# Fitting a minibinder to ribose-5-phosphate isomerase B

How does a small protein grip a surface where greasy and charged side chains sit next to each other? This site on ribose-5-phosphate isomerase B offers a helix bearing Leu33, Glu34 and His38, flanked by a loop carrying Tyr58 and a stretch around Val139. A binder must cover the nonpolar parts without stranding the polar ones. No affinity has been measured here: the structures and binding outcomes are all computed.

The target sequence is: MPKASTLDTESITNPRRTMSTPRVHIATDHAGLELSAHLISHLGDRGYEVIDHGPSSYDPEDDYPAFCIHAAQAAMADTKAGVFALGIVLGGSGNGEQIAANKVEGIRAALVWNLETAKLAREHNDANVVAVGGRQHSVDEATGLIEAFLAEPFSDGERHVRRIGKIAHFEQTGQVQD

The 64-residue starting binder is: MDEFLQILNQFDDEELERYFRENPGDARAMLQAFGAQPAPRIELVYQRVEAVARKAGLSYPRVR

The two are predicted to dock like this:
């Protein structure tokens, strides 16, 4: 499958470019159409590669779980392939979208509602999916929260790594570590 | 354009229908602005605005 052309000249000559900008997977239901329209354009203008997981048609009665699960699965597939990737899931409150994304093994989906929670989701929890309630924020406010999330590195603090590991252990084994 | 997305983002369809009944000029302006845009997600926004405007008793020809 891979060919010599899978390495581009920029990657060879400037390796630091591969570490800071995630590929972005986005999903919404009908409630986040306008926010997602803005985000896809805005993040693209900022140099992010944005992959849209739906919907692809207007349906005021659509159901968010499939879109959100697909976006989360794609972020995990990229991660397993060594590609830095993060997800965005949008809805009215963001609660259901967060819940659905969190059913995918390896996903840590965080609901964010202010700048502090957006940064802490990355910094402390290594969240790989952000959920935002589009009805809870202006488009500009939500965009700012999402950009803060996408740009914030994980701190690698020992206590955080340990706690994330306990979540992963339960996910993988069904056993709770104290 | 961003102003229109902000307004639409705040309303569910029932609220938006009422908004359009009270502000039919805004429905027309939104259909004109979104109907001229090629982006696929904007097309879905256009379809929502058109469907809700129709429920509010408004119908405007598409303009590009």
């Amino acid at each position: 499958m891979p060919k010599a052309s899978t390495l581009d000249t920029e990657s060879i000559t400037n390796p630091r470019r591969t570490m800071s900008t995630p590929r972005v997977h986005i999903a919404t239901d009908h409630a986040g159409l306008e926010l997602s329209a803005h985000l896809i354009s805005h993040l693209g203008d900022r140099g992010y590669e944005v992959i849209d997981h739906g919907p692809s048609s207007y349906d005021p009665e659509d159901d968010y779980p499939a879109f959100c699960i697909h976006a989360a699965q794609a972020a995990m597939a990229d991660t397993k392939a060594g590609v830095f990737a993060l997800g965005i899931v949008l809805g009215g409150s963001g609660n259901g979208e967060q819940i659905a994304a969190n059913k995918v093994e390896g996903i840590r989906a965080a609901l964010v509602w202010n700048l502090e929670t957006a940064k802490l989701a990355r910094e402390h929890n290594d969240a790989n999916v952000v959920a935002v309630g589009g009805r809870q924020h202006s488009v500009d406010e939500a965009t700012g929260l999402i950009e803060a999330f996408l740009a914030e590195p994980f701190s690698d603090g020992e206590r955080h790594v340990r706690r994330i590991g306990k979540i992963a252990h339960f996910e993988q084994t069904g056993q709770v570590q104290d | 354009m961003d102003e229109f997305l902000q307004i639409l983002n705040q309303f569910d369809d029932e609220e938006l229908e009422r908004y359009f009944r009270e502000n039919p000029g805004d429905a027309r302006a939104m259909l004109q602005a979104f109907g001229a845009q090629p982006a696929p997600r904007i097309e879905l926004v256009y379809q929502r605005v058109e469907a809700v405007a129709r429920k509010a008793g408004l119908s405007y020809p598409r303009v590009r």

The binder approaches mainly with its first and fourth helices. Each round makes substitutions in the incumbent, the best design so far.

## 1. Positions 5 and 6

What does p.Leu5Phe/p.Gln6Leu do to the first helix? Computed binding drops sharply, and the complex cannot be modelled reliably. The binder's Leu5 lay against target Glu34 and His38, while its Gln6 hydrogen-bonded to the backbone of target Val139. Leucine's side chain cannot make that bond, though either substitution could be responsible.

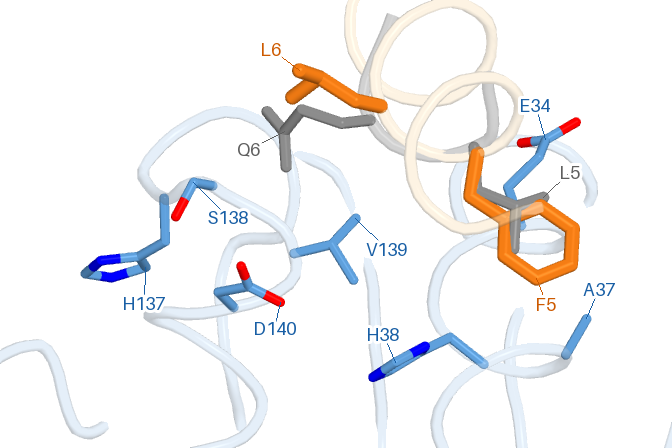
The site of p.Leu5Phe/p.Gln6Leu near target Glu34, His38 and Val139, with old side chains gray, new ones orange and target residues blue. Dashes in these pictures mark polar contacts in a single prediction; the text follows the consensus of the predictions, so the two can differ.

## 2. Positions 5 and 44

How about p.Leu5Gln/p.Leu44Met? This is expected to be a much weaker binder, with no dependable placement. Glutamine makes position 5 polar, and methionine puts a more flexible chain where binder Leu44 covered target Leu33 and Pro55 to Ser57. Both plausibly loosen the packing.

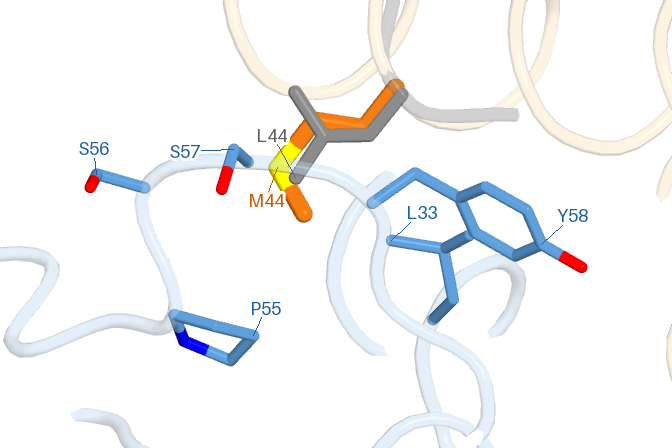
p.Leu44Met beside target Leu33, Pro55 and Tyr58.

## 3. Position 8

Binder Leu8 rests against target Glu34, so what happens with p.Leu8Lys? Computed binding falls steeply, and the docking becomes uncertain. A nearby acid does not guarantee a useful salt bridge. The leucine probably shields the glutamate's carbon stem or supports the binder's own fold.

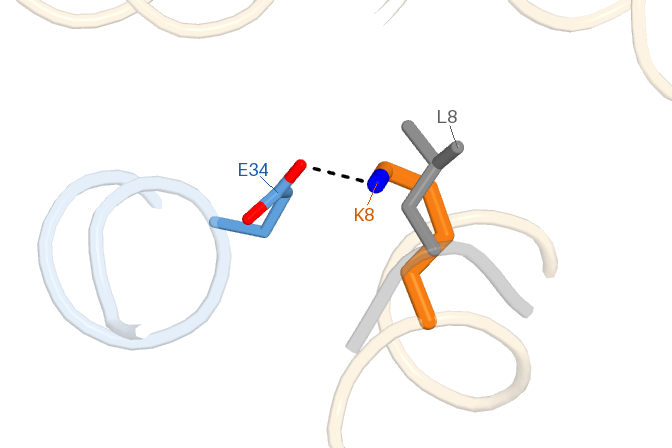
p.Leu8Lys beside target Glu34.

## 4. Positions 37 and 51

What follows from p.Gln37Ser/p.Ala51Met? Computed binding goes up, and this becomes the incumbent. Binder Ala51 only grazed target Tyr58, whereas methionine reaches far enough to lie against the ring. Binder Gln6 also trades contact with target Ser138 for a hydrogen bond to Asp140. Position 37 has no lasting target contact either way, so methionine is the likelier contributor, although it is not tested alone.

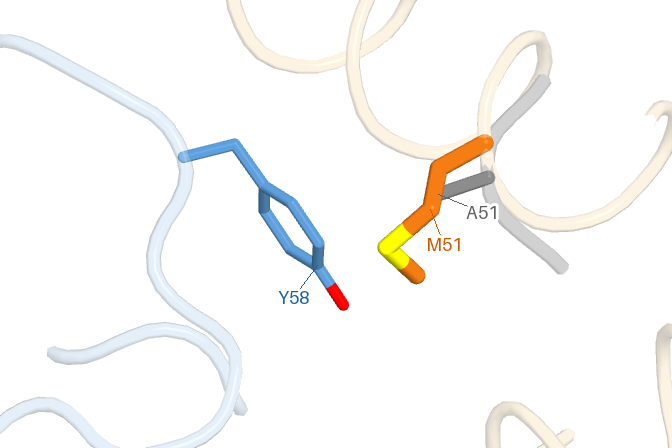
p.Ala51Met beside target Tyr58.

## 5. Positions 5 and 41

Where does p.Leu5Tyr/p.Arg41Lys leave us? Computed binding is essentially unchanged, and the incumbent stays. Tyrosine meets target Glu34, Ala37 and His38, just as leucine does. Lysine keeps the salt bridge to target Asp52 but loses arginine's hydrogen bonds to Ser36 and the Gly54 backbone, suggesting that the charge matters more than those bonds.

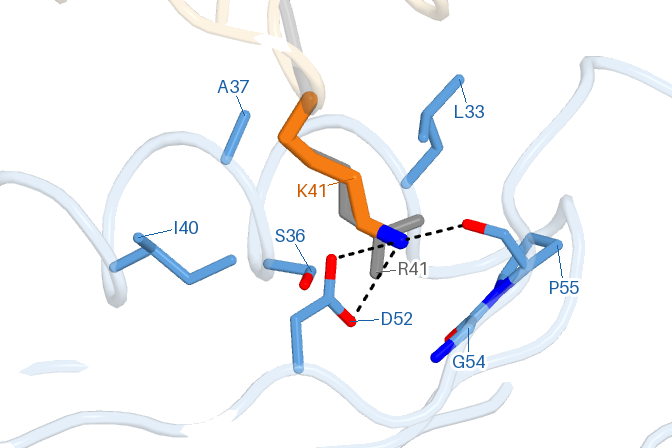
p.Arg41Lys among target Ser36, Asp52, Gly54 and Pro55.

## 6. Positions 5 and 45

And if that tyrosine comes as p.Leu5Tyr/p.Val45Asn? The result is expected to be a far weaker binder, without a trustworthy pose. Since Tyr5 was tolerated in round 5, suspicion falls on asparagine, which puts a polar amide where binder Val45 covered target Leu33 and Glu34.

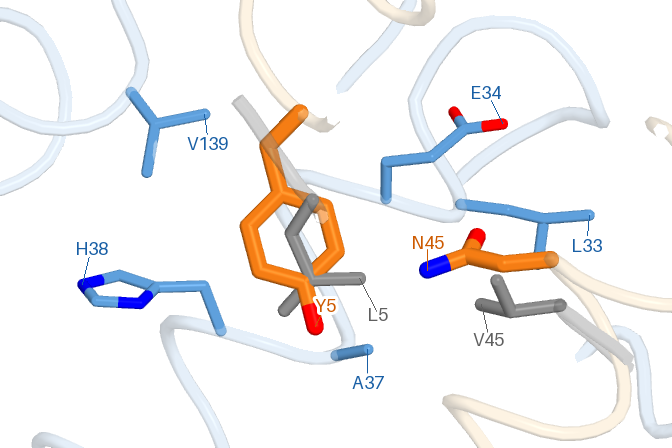
p.Leu5Tyr/p.Val45Asn near target Leu33, Glu34 and His38.

## 7. Positions 5 and 42

What should we expect from p.Leu5Phe/p.Ile42Asp? Computed binding goes down a long way. Phenylalanine retains leucine's partners, and position 42 still just brushes target Ala37, but binder Arg41 loses its hydrogen bond to the backbone of target Pro55. Replacing a hydrophobic residue with an acid may unsettle the fourth helix, though the contacts explain little of the drop.

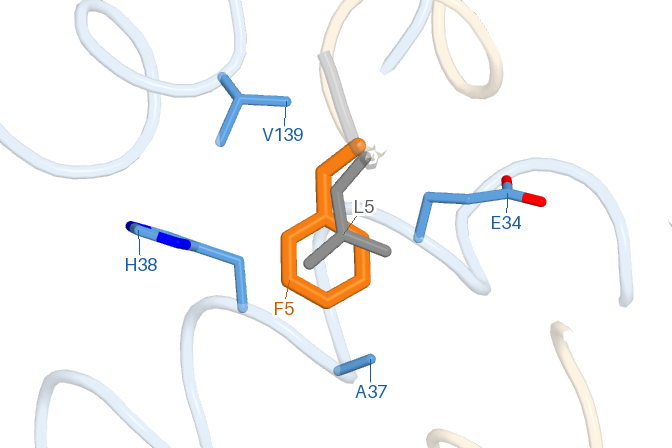
p.Leu5Phe beside target Glu34, Ala37 and His38.

## 8. Positions 11 and 45

What does trimming two side chains with p.Phe11Ala/p.Val45Ala do? It lowers computed binding greatly. Binder Ala45 scarcely reaches target Leu33 and loses Glu34, consistent with a need for nonpolar bulk here. Position 11 hardly meets target Arg135 before or after, but removing its ring could also weaken the binder's fold.

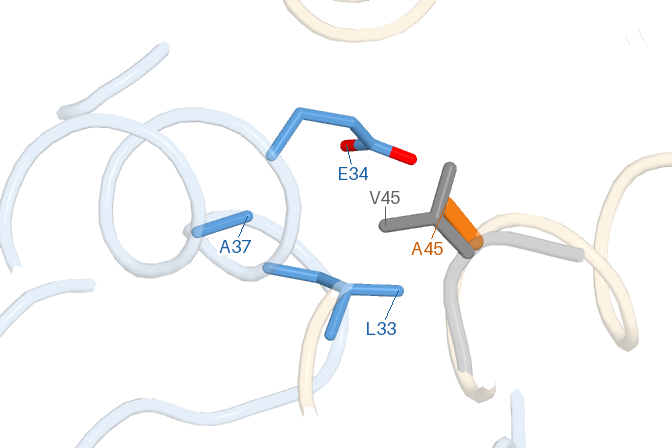
p.Val45Ala near target Leu33, Glu34 and Ala37.

## 9. Positions 9 and 47

How does p.Asn9Arg/p.Gln47Leu fare? It is expected to be a much weaker binder. Arginine keeps asparagine's hydrogen bond to the backbone of target Gly134, adds one to the His137 backbone and reaches Glu34. Leucine, however, forfeits binder Gln47's bond to the backbone of target Tyr58, and the salt bridge from binder Glu15 to target Arg135 disappears. The losses may outweigh the new contacts.

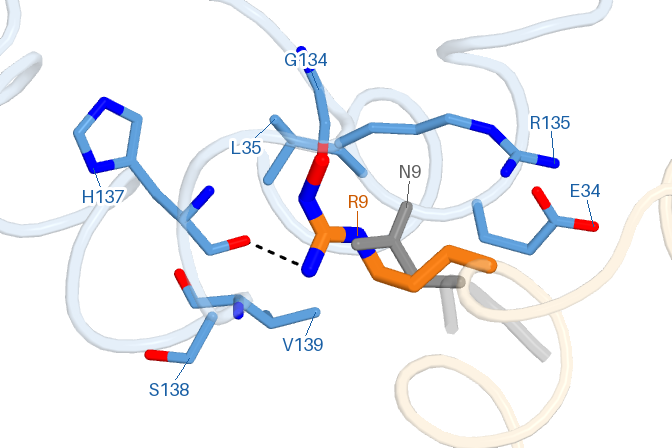
p.Asn9Arg among target Glu34, Gly134, His137 and Val139.

## 10. Positions 9 and 48

What about p.Asn9Asp/p.Arg48His? Computed binding plunges, and no reliable arrangement emerges. Binder Arg48 paired with target Glu34 and leaned on Tyr58, a job that shorter, mostly neutral histidine is unlikely to do. Aspartate also brings negative charge near that glutamate, so either change could hurt.

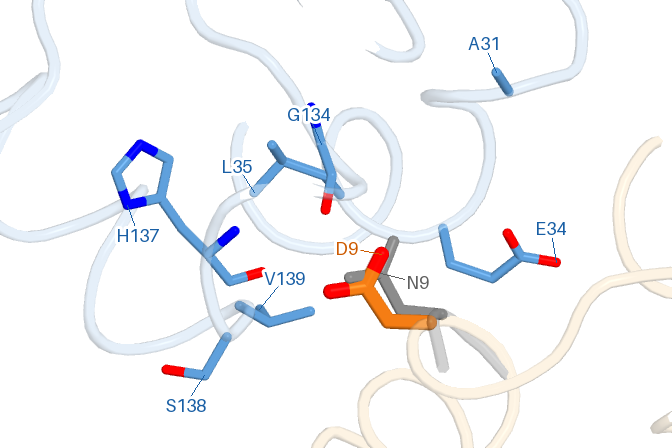
p.Asn9Asp laid onto the incumbent's pose, near target Glu34, Gly134 and Val139.

## 11. Position 15

What happens in the second helix with p.Glu15Phe? Computed binding goes down heavily, leaving the pose in doubt. Phenylalanine cannot reproduce binder Glu15's salt bridge to target Arg135, which suggests that this charge pair helps position the binder.

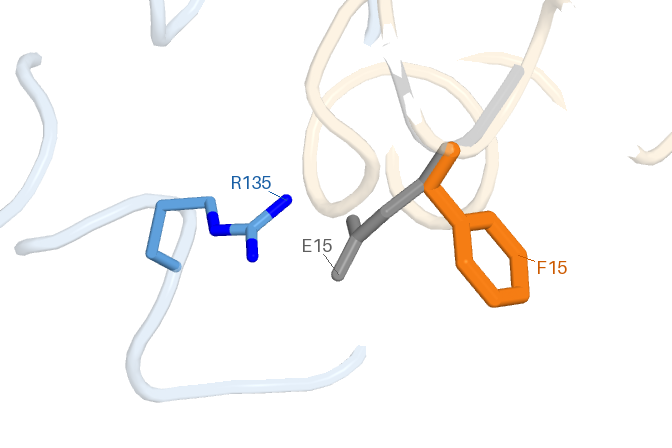
p.Glu15Phe laid onto the incumbent's pose, beside target Arg135.

## 12. Position 9

And p.Asn9Tyr on its own? This is expected to be a stronger binder, and it takes over as incumbent. Tyrosine preserves the hydrogen bond to the backbone of target Gly134 and the contact with Val139, while adding packing against Glu34, Leu35 and Gly134. A broad, uncharged ring with a polar tip seems to suit this mixed surface, even though binder Gln6 loses its bond to target Asp140.

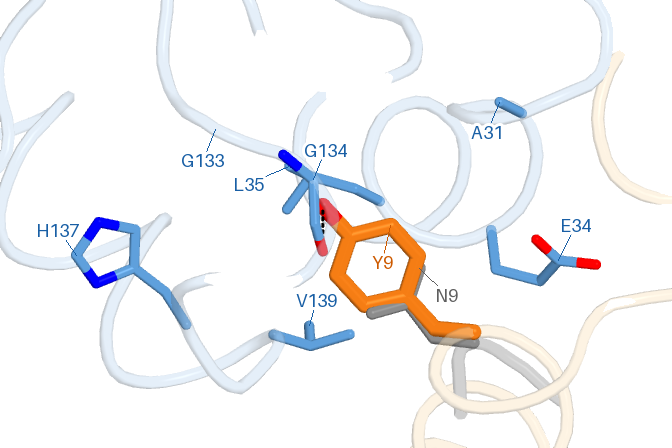
p.Asn9Tyr among target Glu34, Leu35, Gly134 and Val139.

## 13. Positions 12 and 44

What comes of p.Asp12Gly/p.Leu44Val? Computed binding rises, so both substitutions are carried forward. Valine keeps leucine's contacts with target Leu33 and Ser56 to Tyr58 but gives up Pro55. Binder Arg41 now lies against that proline and target Ser36, while losing its hydrogen bond to the serine. The smaller valine may allow closer seating, or glycine, which has no persistent target contact, may ease the binder's loop.

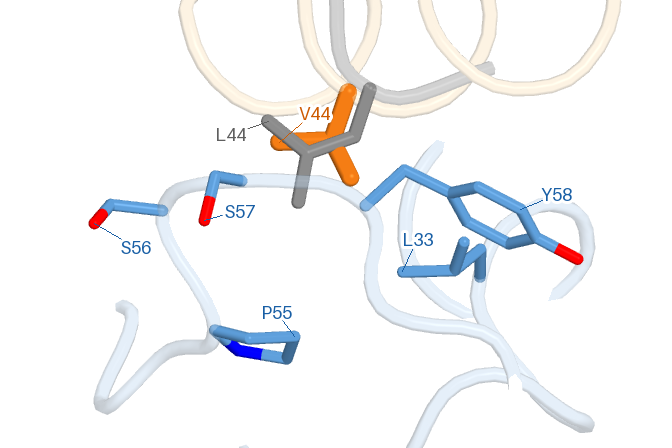
p.Leu44Val beside target Leu33, Pro55 and Tyr58.

## 14. Positions 5 and 47

Where does p.Leu5Phe/p.Gln47Thr lead? Computed binding goes down. Phenylalanine again keeps leucine's partners, but binder Tyr9 loses contact with target Glu34. Threonine touches target Tyr58 without making glutamine's hydrogen bond to its backbone. That echoes round 9, although neither round isolates position 47.

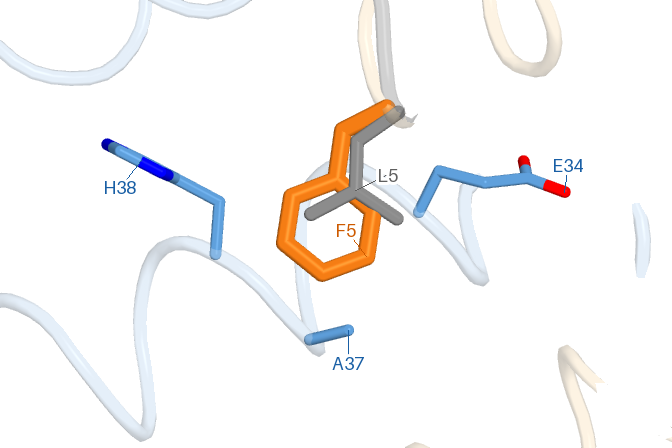
p.Leu5Phe beside target Glu34, Ala37 and His38.

## 15. Position 42

What difference does p.Ile42Val make? Computed binding holds about level, and the incumbent remains. Both side chains are branched and nonpolar, and both only skim target Ala37, so the extra carbon appears dispensable.

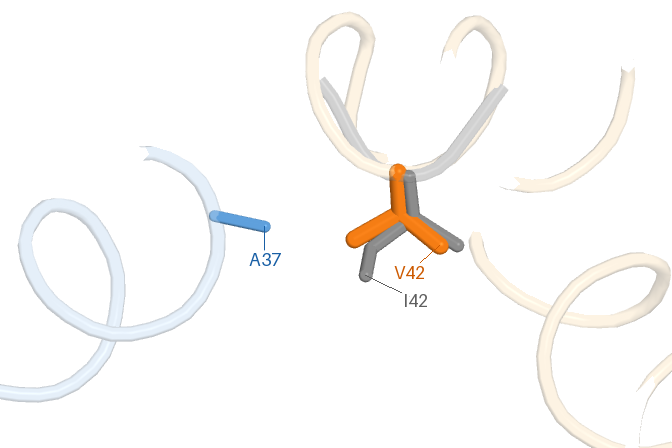
p.Ile42Val near target Ala37.

## 16. Position 2

How does the binder's tip respond to p.Asp2Leu? The variant is expected to be a weaker binder. Leucine settles against target His38 and Val139 but gives up aspartate's hydrogen bond to the histidine. At this edge, the polar partnership seems worth more than the added nonpolar contact.

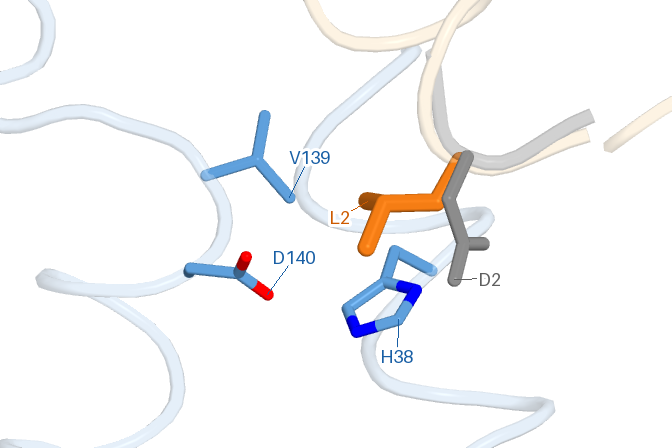
p.Asp2Leu near target His38, Val139 and Asp140.

## 17. Position 42

What about p.Ile42Lys? Computed binding declines steeply. Lysine makes only glancing contact with target Ala37 and Ser41, which hardly explains the loss. With valine tolerated and the aspartate variant also faring poorly, position 42 probably needs to stay nonpolar to support the binder's fold.

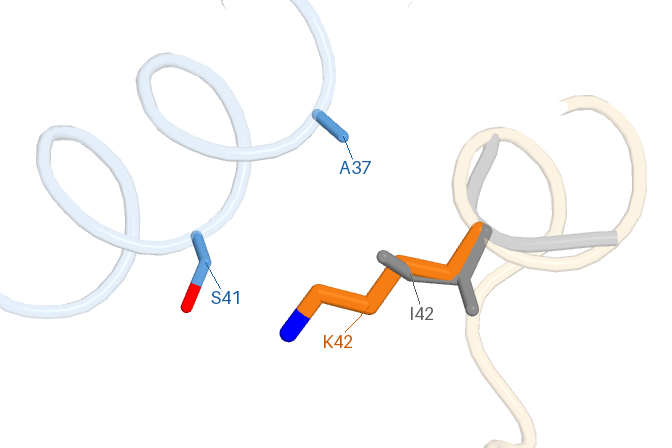
p.Ile42Lys near target Ala37 and Ser41.

## 18. Positions 9 and 45

What does p.Tyr9Ala/p.Val45Phe bring? Computed binding falls far, and the binder's placement is unresolved. Alanine removes the ring that spanned target Glu34, Leu35, Gly134 and Val139. Phenylalanine may also crowd the space that valine filled against target Leu33, but the two effects cannot be separated.

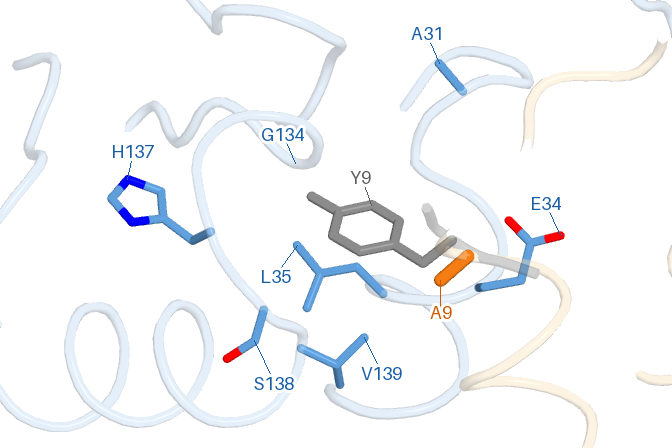
p.Tyr9Ala near target Glu34, Leu35, Gly134 and Val139.

## What does this target want?

The best design comes from round 13 and carries p.Asn9Tyr/p.Asp12Gly/p.Gln37Ser/p.Leu44Val/p.Ala51Met. It has a confidently modelled interface and is expected to be a much stronger binder than the starting design.

Its sequence is: MDEFLQILYQFGDEELERYFRENPGDARAMLQAFGASPAPRIEVVYQRVEMVARKAGLSYPRVR

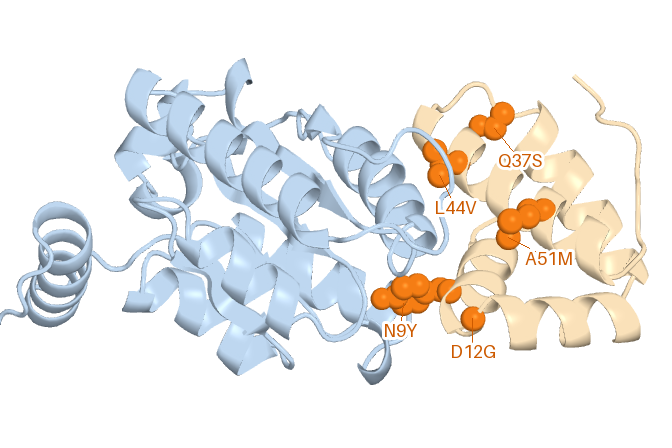
The final complex, with the target pale blue, the binder pale orange and side chains that differ from the start as orange spheres.

The predictions favor nonpolar cover over the target's Leu33 to His38 stretch, supplied by binder leucines at 5 and 8 and compact valines at 44 and 45. They favor tyrosine at binder position 9, combining packing with a hydrogen bond to target Gly134, and probably methionine at 51 against target Tyr58.

Around that core, they favor keeping the polar pairs: binder Asp2 with target His38, Gln6 and Gln47 with the target backbone, and Glu15 with target Arg135. Positive charges at binder positions 41 and 48 meet target Asp52 and Glu34, respectively.

They argue against charge at binder positions 8 and 42, and against trading polar partners for hydrophobic bulk. Less certainly, since these changes came in pairs, they also disfavor phenylalanine at 5 and a polar, smaller or much larger side chain at 45.